# Substitutions in a minibinder against NAC domain-containing protein 1-like

The target is NAC domain-containing protein 1-like from Telopea speciosissima.

Target sequence: MSILHLEPGFEFIPTDTELLQFLKDKILGHLDQLTSGFIPDHINPYGYDPIRLPKGNHFNRTNQAYFFTHKNQNRTLKNGFWRKASTLPEEINSAGKILGLKEQFDFFWLIGNETVETSWTMREYNVNPAIFSDDEREAIGNEMESCIVCAIQYKKVSFFSCGEESDAAADMEEEIEAGMTHPKQLRRSKRIQERLASHPPQR

Starting binder: MTAKAFLEMFSRLEYLLGVENAISIERLLASLSEYLDSGKEEPLQEFLDVYENNFNEEQQDKIEDVIMEVLS

Predicted structure:
């Protein structure tokens, strides 16, 4: 069965401390399969703007998505970029020890010659190497320094996420496009498309 | 398109369609902006997919009216 299904009433909303423990366990090769199902390691969150990033079904309930990845200094995309929200990373402490660091970024679109601030945030987590024993450090080598968790969040909406509409399967729309004898009757999609195509270019 | 036009469309559509549609509206308008700047088919197809699949007919009419008014 899917490990993304939790007991009724439970959601995957890890704390900063829990995320750092998951990252430690991931680096050590000990992360349990349930948690691995909520934090994929095959999607590069720096390769997508946050609207198009594959986020999984749990995002629809929590407005958060998590990714194991590696440090990446390139936070620029074709149509936007991530910018640091503050000058200093936050230390995450537990039981008098620094577990790791958290750094927050905000996403901006590039629209025309200007930037547009969005409600999308990214939090990067990395572990303090001191949380590993000497034996663990020898076993894992360079992964301590490079492996991170990225958390993507839409802050404007908490748990009442935007609904996804059901399919709008309109057989008539496709038949009209397939060259029916009624070319003057446009679907809403064709109507707006033609109005946009006639819109003068920006100068 | 301009940042002013983007923000005006977003604000008006969020008001008319509700805050629960904010992410879909953002995707709609980001793809629209890419289309208007580049003329490429890929962003146009994304715009149309979001328009068709994420909004009902009443919402689609409001979207068209706002977009065309702001672009005018």
């Amino acid at each position: 069965m899917s490990i993304l299904h939790l007991e009724p009433g439970f959601e995957f909303i890890p704390t900063d401390t829990e995320l750092l423990q998951f990252l430690k366990d991931k680096i050590l090769g000990h992360l349990d399969q349930l948690t691995s199902g909520f934090i994929p390691d095959h999607i590069n969150p720096y390769g997508y703007d946050p609207i198009r990033l594959p986020k999984g079904n749990h995002f629809n309930r929590t407005n958060q998505a998590y990714f194991f990845t590696h440090k990446n200094q390139n936070r620029t995309l074709k149509n936007g970029f991530w910018r640091k929200a503050s000058t200093l990373p936050e230390e995450i402490n537990s039981a008098g020890k620094i577990l790791g660091l958290k750094e927050q970024f905000d996403f901006f679109w590039l629209i025309g010659n200007e930037t547009v601030e969005t409600s999308w945030t990214m939090r990067e987590y990395n572990v303090n190497p001191a949380i590993f024993s000497d034996d663990e450090r020898e076993a894992i080598g360079n992964e301590m320094e490079s492996c991170i968790v990225c958390a993507i969040q839409y802050k404007k909406v908490s748990f009442f996420s935007c609904g996804e509409e059901s399919d709008a399967a309109a057989d008539m729309e496709e038949e009209i496009e397939a060259g029916m004898t009624h070319p003057k009757q446009l679907r809403r999609s064709k109507r707006i498309q033609e109005r946009l195509a006639s819109h003068p270019p920006q100068r | 398109m301009t940042a002013k036009a983007f923000l005006e469309m977003f604000s008006r559509l969020e008001y008319l369609l509700g805050v629960e549609n904010a992410i879909s509206i953002e995707r709609l308008l980001a793809s629209l902006s890419e289309y208007l700047d580049s003329g490429k088919e890929e962003p146009l197809q994304e715009f149309l997919d979001v328009y068709e699949n994420n909004f009902n007919e009443e919402q689609q009419d409001k979207i068209e009216d706002v977009i065309m008014e702001v672009l005018s």

All structures and binding outcomes here are in silico predictions from a model's assessment of the interface, not measurements.

## E26Y, L44M and Y51L

With E26Y, L44M and Y51L, the binder ranks far worse than the starting design, which remains the incumbent. Binder E26 hydrogen-bonds to target W109 and W120, while binder L44 and Y51 rest against the target helix carrying R188 and Q193. The variant cannot be placed reliably. A bulky tyrosine may fit poorly where a carboxylate meets the tryptophans, though any of the substitutions could contribute.

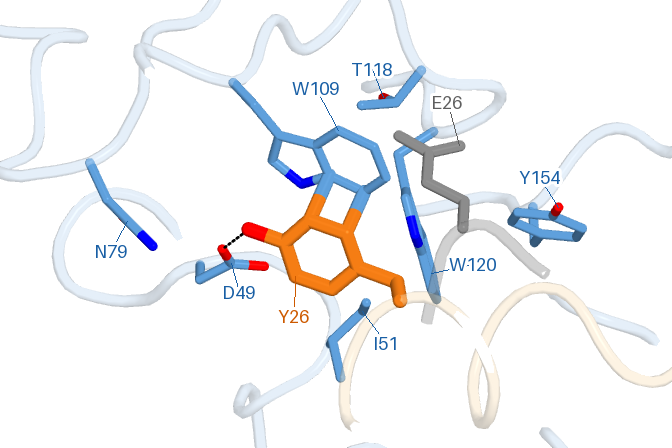
Binder E26Y is shown near target I51, W109 and W120, with the old side chain gray, the new one orange and target residues blue. These views use one predicted model apiece and draw its polar contacts as dashes; a bond that most other predictions lack is treated as absent in the text.

## N54G and E64Q

Together, N54G and E64Q are predicted to weaken binding. Binder E64 forms salt bridges with target R191 and R195; neutral Q64 reduces these to hydrogen bonds. Binder position 54, previously without a steady partner, now grazes target M172 and I176. Lost charge pairing is a plausible cause, and glycine may also loosen binder helix 3.

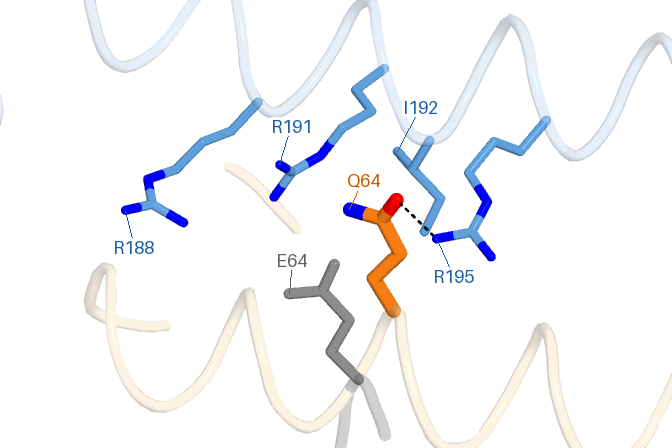
Binder E64Q appears with target R188, R191, I192 and R195.

## K4F, A30K and E57D

K4F, A30K and E57D bring a large predicted loss. In the incumbent, K4 only brushes target E114, A30 sits against target W109, and E57 pairs with target R188. The variant has no dependable binding geometry. Lysine may crowd the tryptophan, or the shorter aspartate may fall short of the arginine.

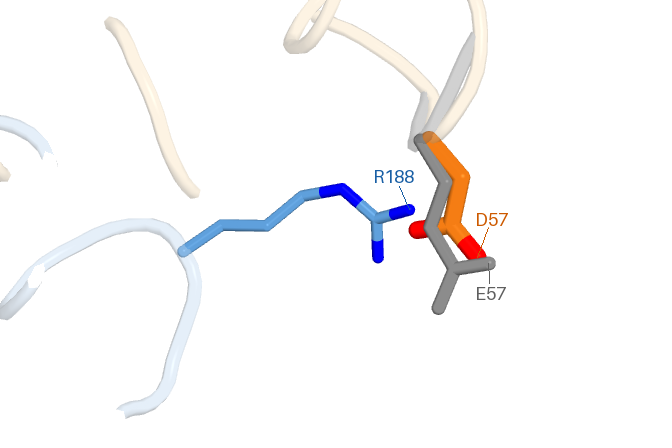
Binder E57D is overlaid on the earlier pose beside target R188.

## E20R and Q60M

The variant carrying E20R and Q60M ranks far worse. Binder loop residue E20 has no steady partner, whereas R20 hydrogen-bonds to the backbone of target C162 and touches target G163. Binder M60 gives up glutamine's contact with target R188. The binder also shifts, gaining some contacts but separating its L32 and L44 from target L196 and Q193. The new contacts apparently do not repay the rearrangement.

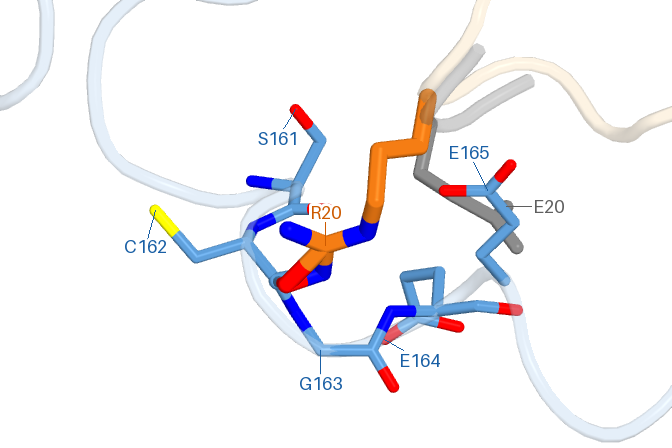
Binder E20R is shown near target C162 and G163, with the old binder overlaid on the new pose.

## A3K, Y15K and Y51F

Combining A3K, Y15K and Y51F is predicted to strengthen binding, and this variant becomes the incumbent. Binder A3 touches only target E114; the longer K3 also reaches target V116 and hydrogen-bonds to the backbone of target T115, although binder L7 loses its contact with V116. Binder F51 keeps tyrosine's packing against target R188, S189 and I192, so the hydroxyl seems dispensable. Binder position 15 has no steady contact either way. K3 offers the most visible explanation, but its effect is not isolated.

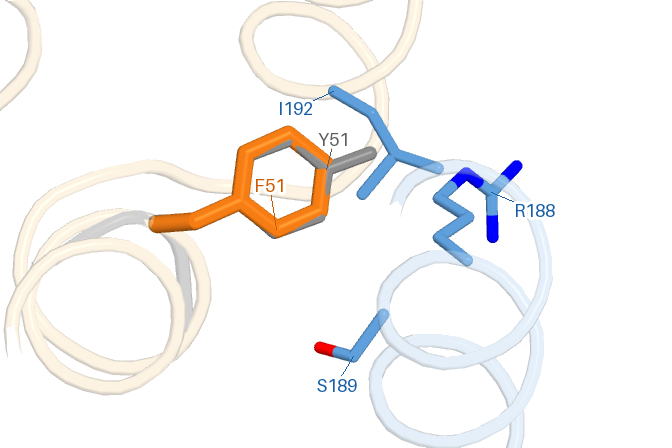
Binder Y51F appears beside target R188, S189 and I192, with the old binder overlaid on the new pose.

## S11A and R27W

S11A with R27W leaves predicted binding about the same, so the incumbent stays. Binder position 11 has no steady partner before or after, and binder W27 lies against target I51 as arginine does. The similar contacts suggest that either large side chain is tolerated.

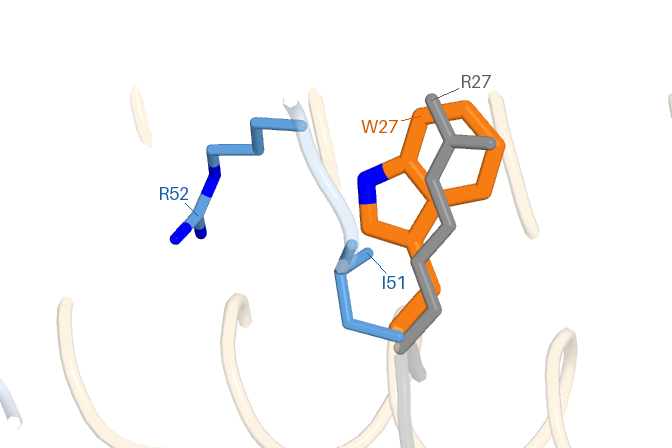
Binder R27W is drawn with target I51 and R52.

## F6E and E46I

The pair F6E and E46I is predicted to diminish binding sharply. Binder F6 covers the hydrophobic target residues I111 and V116, and binder E46 forms a salt bridge with target R52. No reliable pose emerges for the variant. Both substitutions look mismatched: one brings charge to a nonpolar patch, and the other removes an arginine's acidic partner.

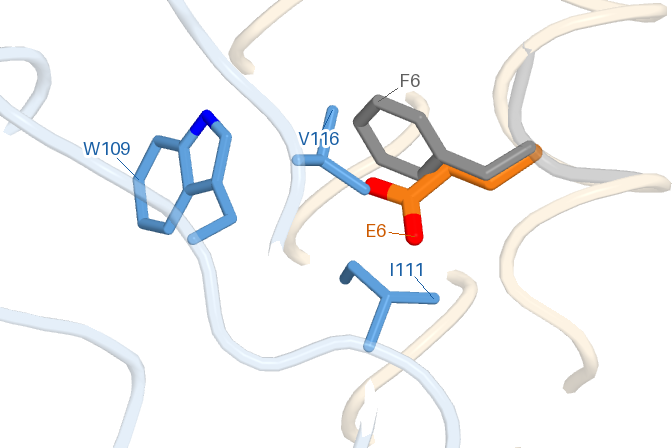
Binder F6E is overlaid on the earlier pose near target W109, I111 and V116.

## E26N, E52Q and E64Q

A large predicted loss follows E26N, E52Q and E64Q. The incumbent's E26 hydrogen-bonds to target W109 and W120, its E52 to target S189, and its E64 pairs with target R191 and R195. The variant's placement is uncertain. Amides can still hydrogen-bond, but they lack charge, and asparagine may be too short to bridge the tryptophans.

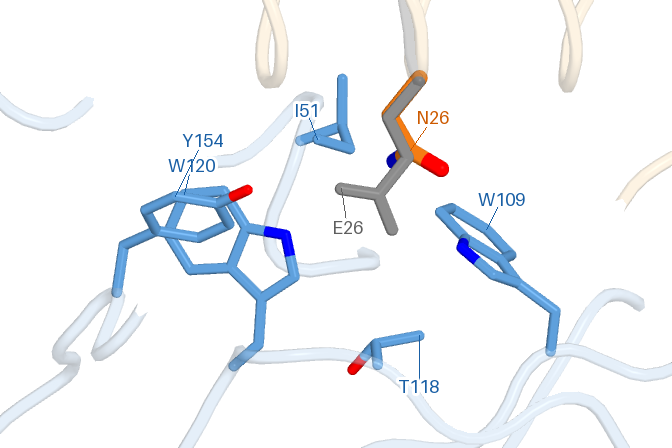
Binder E26N is overlaid on the earlier pose among target I51, W109 and W120.

## Y35W and Q60E

With Y35W and Q60E, the design ranks worse. Binder Y35 skims target L196 and A197, while W35 settles more fully against L196. Binder E60 touches target R188 as glutamine does, without gaining a salt bridge, and binder E64 adds packing against target R195. These contacts do not explain the loss.

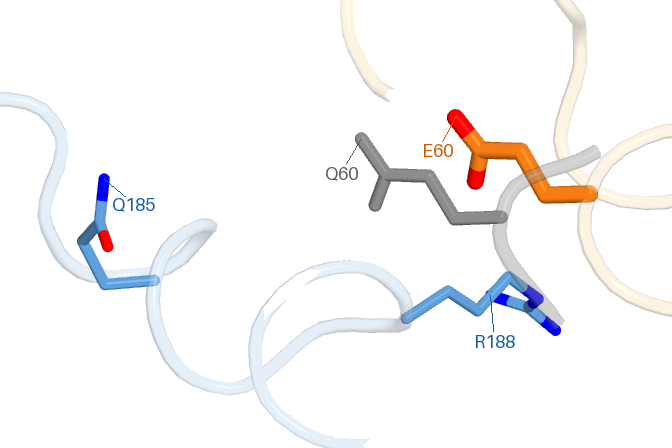
Binder Q60E is shown with target Q185 and R188.

## D61L and E64F

D61L and E64F are predicted to weaken binding greatly. Binder D61 forms salt bridges with target R188 and R191, and binder E64 with target R191 and R195. Their hydrophobic replacements still lie against this helix but cannot pair with its charges. Binder L48 and Q60 also lose contacts, and a new salt bridge from binder E57 to target K184 seems insufficient compensation. As with E64Q, the result suggests that these arginines favor acidic partners.

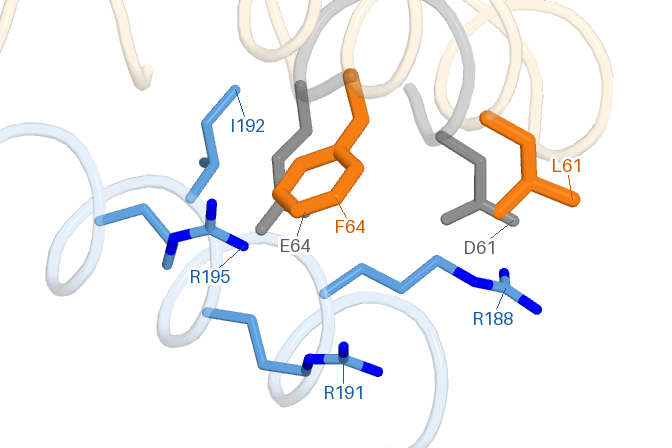
Binder D61L and E64F appear with target R188, R191, I192 and R195.

## A22R and F47L

A22R plus F47L gives a predicted loss. Binder F47 presses against target I192 and L196, whereas the smaller L47 scarcely reaches L196. Binder A22 grazes target Y154, and R22 adds only a glancing contact with target K156. Elsewhere, binder S31 gains a hydrogen bond to target R52 and binder L48 leaves target S189. Thinner packing on the target helix is a likely cause, though arginine near lysine may also cost something.

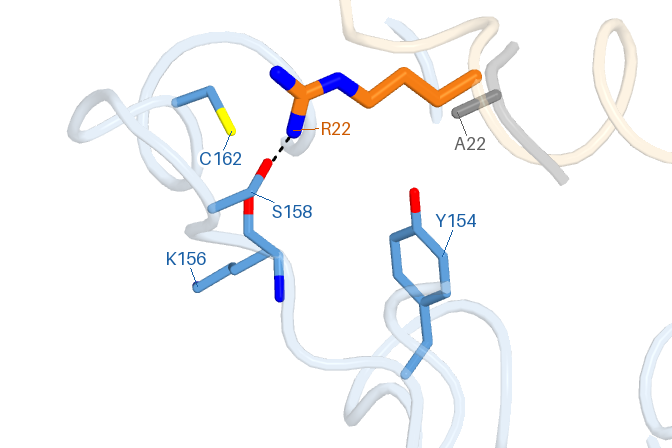
Binder A22R is drawn near target Y154 and K156.

## E34R, Q60K and D61E

The combination of E34R, Q60K and D61E ranks far worse. Binder E34 forms a salt bridge with target R52 and a hydrogen bond with target N79, while binder Q60 and D61 both meet target R188. The variant finds no trustworthy pose. D61E preserves charge, but the other substitutions put positive side chains where the binder faces arginines, so repulsion is plausible.

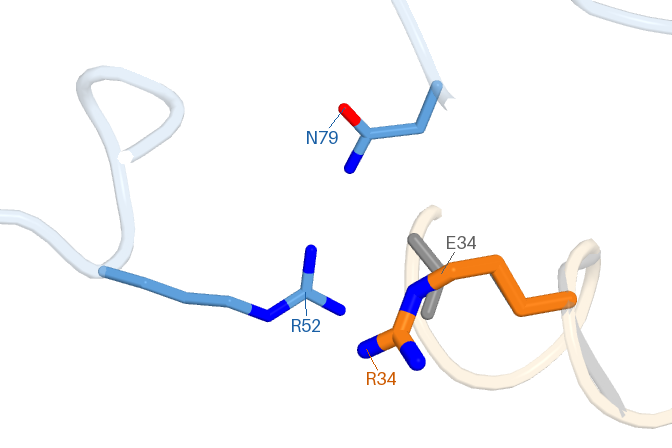
Binder E34R is overlaid on the earlier pose beside target R52 and N79.

## E26F, A30T and E34W

E26F, A30T and E34W are predicted to diminish binding severely. These positions line one face of binder helix 2, opposite target I51, R52, N79, W109 and W120. The new contacts cannot be assigned with confidence. Aromatic rings probably fail to replace the glutamates' hydrogen bonds and salt bridge, and threonine's contribution cannot be separated.

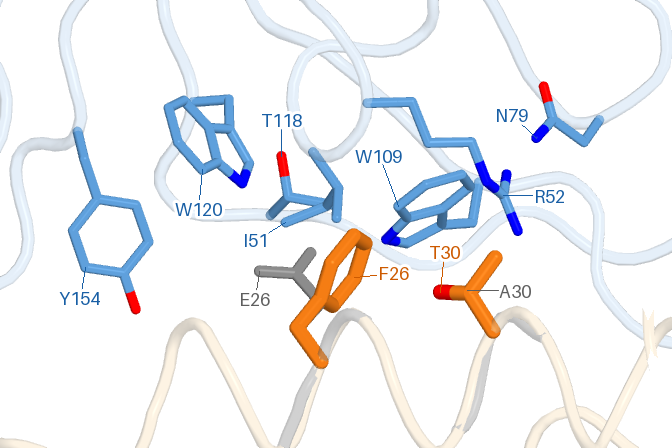
Binder E26F and A30T are overlaid on the earlier pose near target I51, W109 and W120.

## R27W and A30I

R27W with A30I is predicted to boost binding, and both pass into the new incumbent. The partners are unchanged: binder position 27 meets target I51, and position 30 meets target W109. Isoleucine offers the tryptophan ring more nonpolar surface than alanine does. Since R27W makes little difference alongside S11A, A30I is the likelier source of the gain, alone or in cooperation with W27.

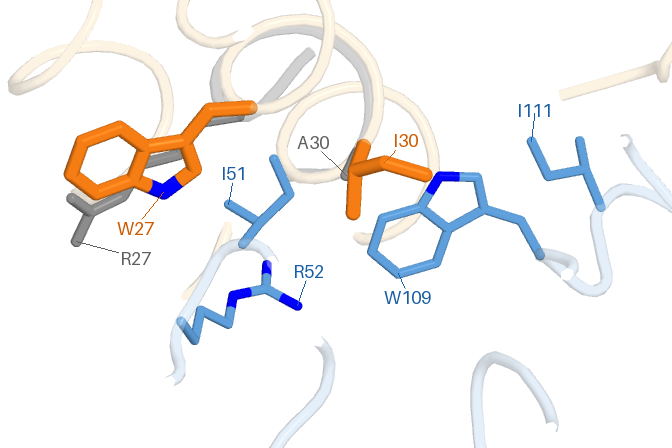
Binder R27W and A30I appear with target I51, R52, W109 and I111.

## F6V and S33L

F6V and S33L produce a large predicted loss. Binder F6 rests on target I111 and V116, but V6 holds no steady contact. Binder L33 leans on target I111, which serine only brushes. The pose shifts: binder K3 trades target E114, T115 and V116 for I111, and binder M1 moves to target L196 and P200. Together with the F6E variant, this suggests that the phenyl ring helps anchor binder helix 1.

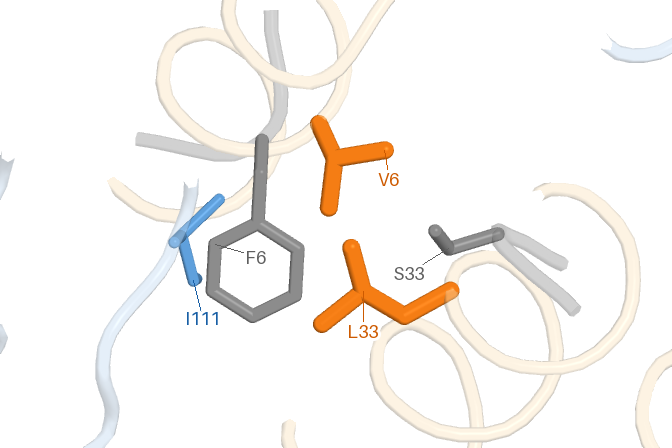
Binder F6V and S33L are shown beside target I111, with the old binder overlaid on the new pose.

## The resulting design

The best design carries A3K, Y15K, R27W, A30I and Y51F. It ranks far better than the start, and its interface is predicted with confidence.

Final binder: MTKKAFLEMFSRLEKLLGVENAISIEWLLISLSEYLDSGKEEPLQEFLDVFENNFNEEQQDKIEDVIMEVLS

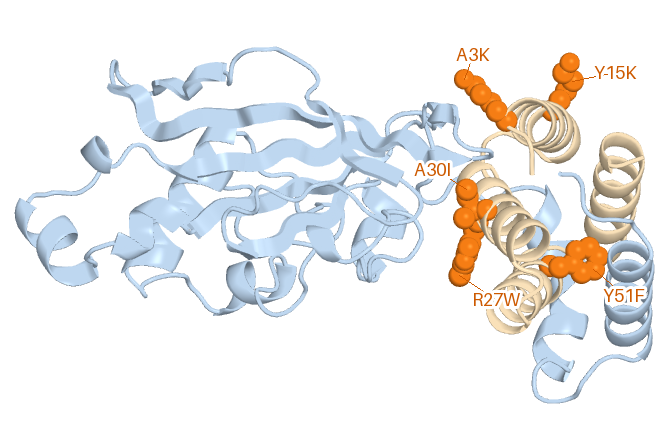
The whole final complex shows the target in pale blue, the binder in pale orange and side chains differing from the start as orange spheres.

## What the predictions favor

Against the target's strands, the predictions favor nonpolar bulk: binder F6 on target I111 and V116, and binder I30 on target W109. Binder K3 adds reach and a hydrogen bond to the target backbone, while position 27 accepts tryptophan or arginine beside target I51. Nearby acids appear to matter, with binder E26 bridging target W109 and W120, and binder E34 and E46 pairing with target R52.

Along the target's arginine-rich helix, the favored pattern combines aromatic rings at binder positions 47 and 51, around target I192, with acids at binder positions 57, 61 and 64, facing target R188, R191 and R195.

Because the substitutions come in groups, these preferences are inferences. The predictions disfavor variants that neutralize or reverse the paired acids, replace the rings at binder positions 6, 47 or 51 with smaller, nonaromatic side chains, or introduce positive charge opposite the target's arginines.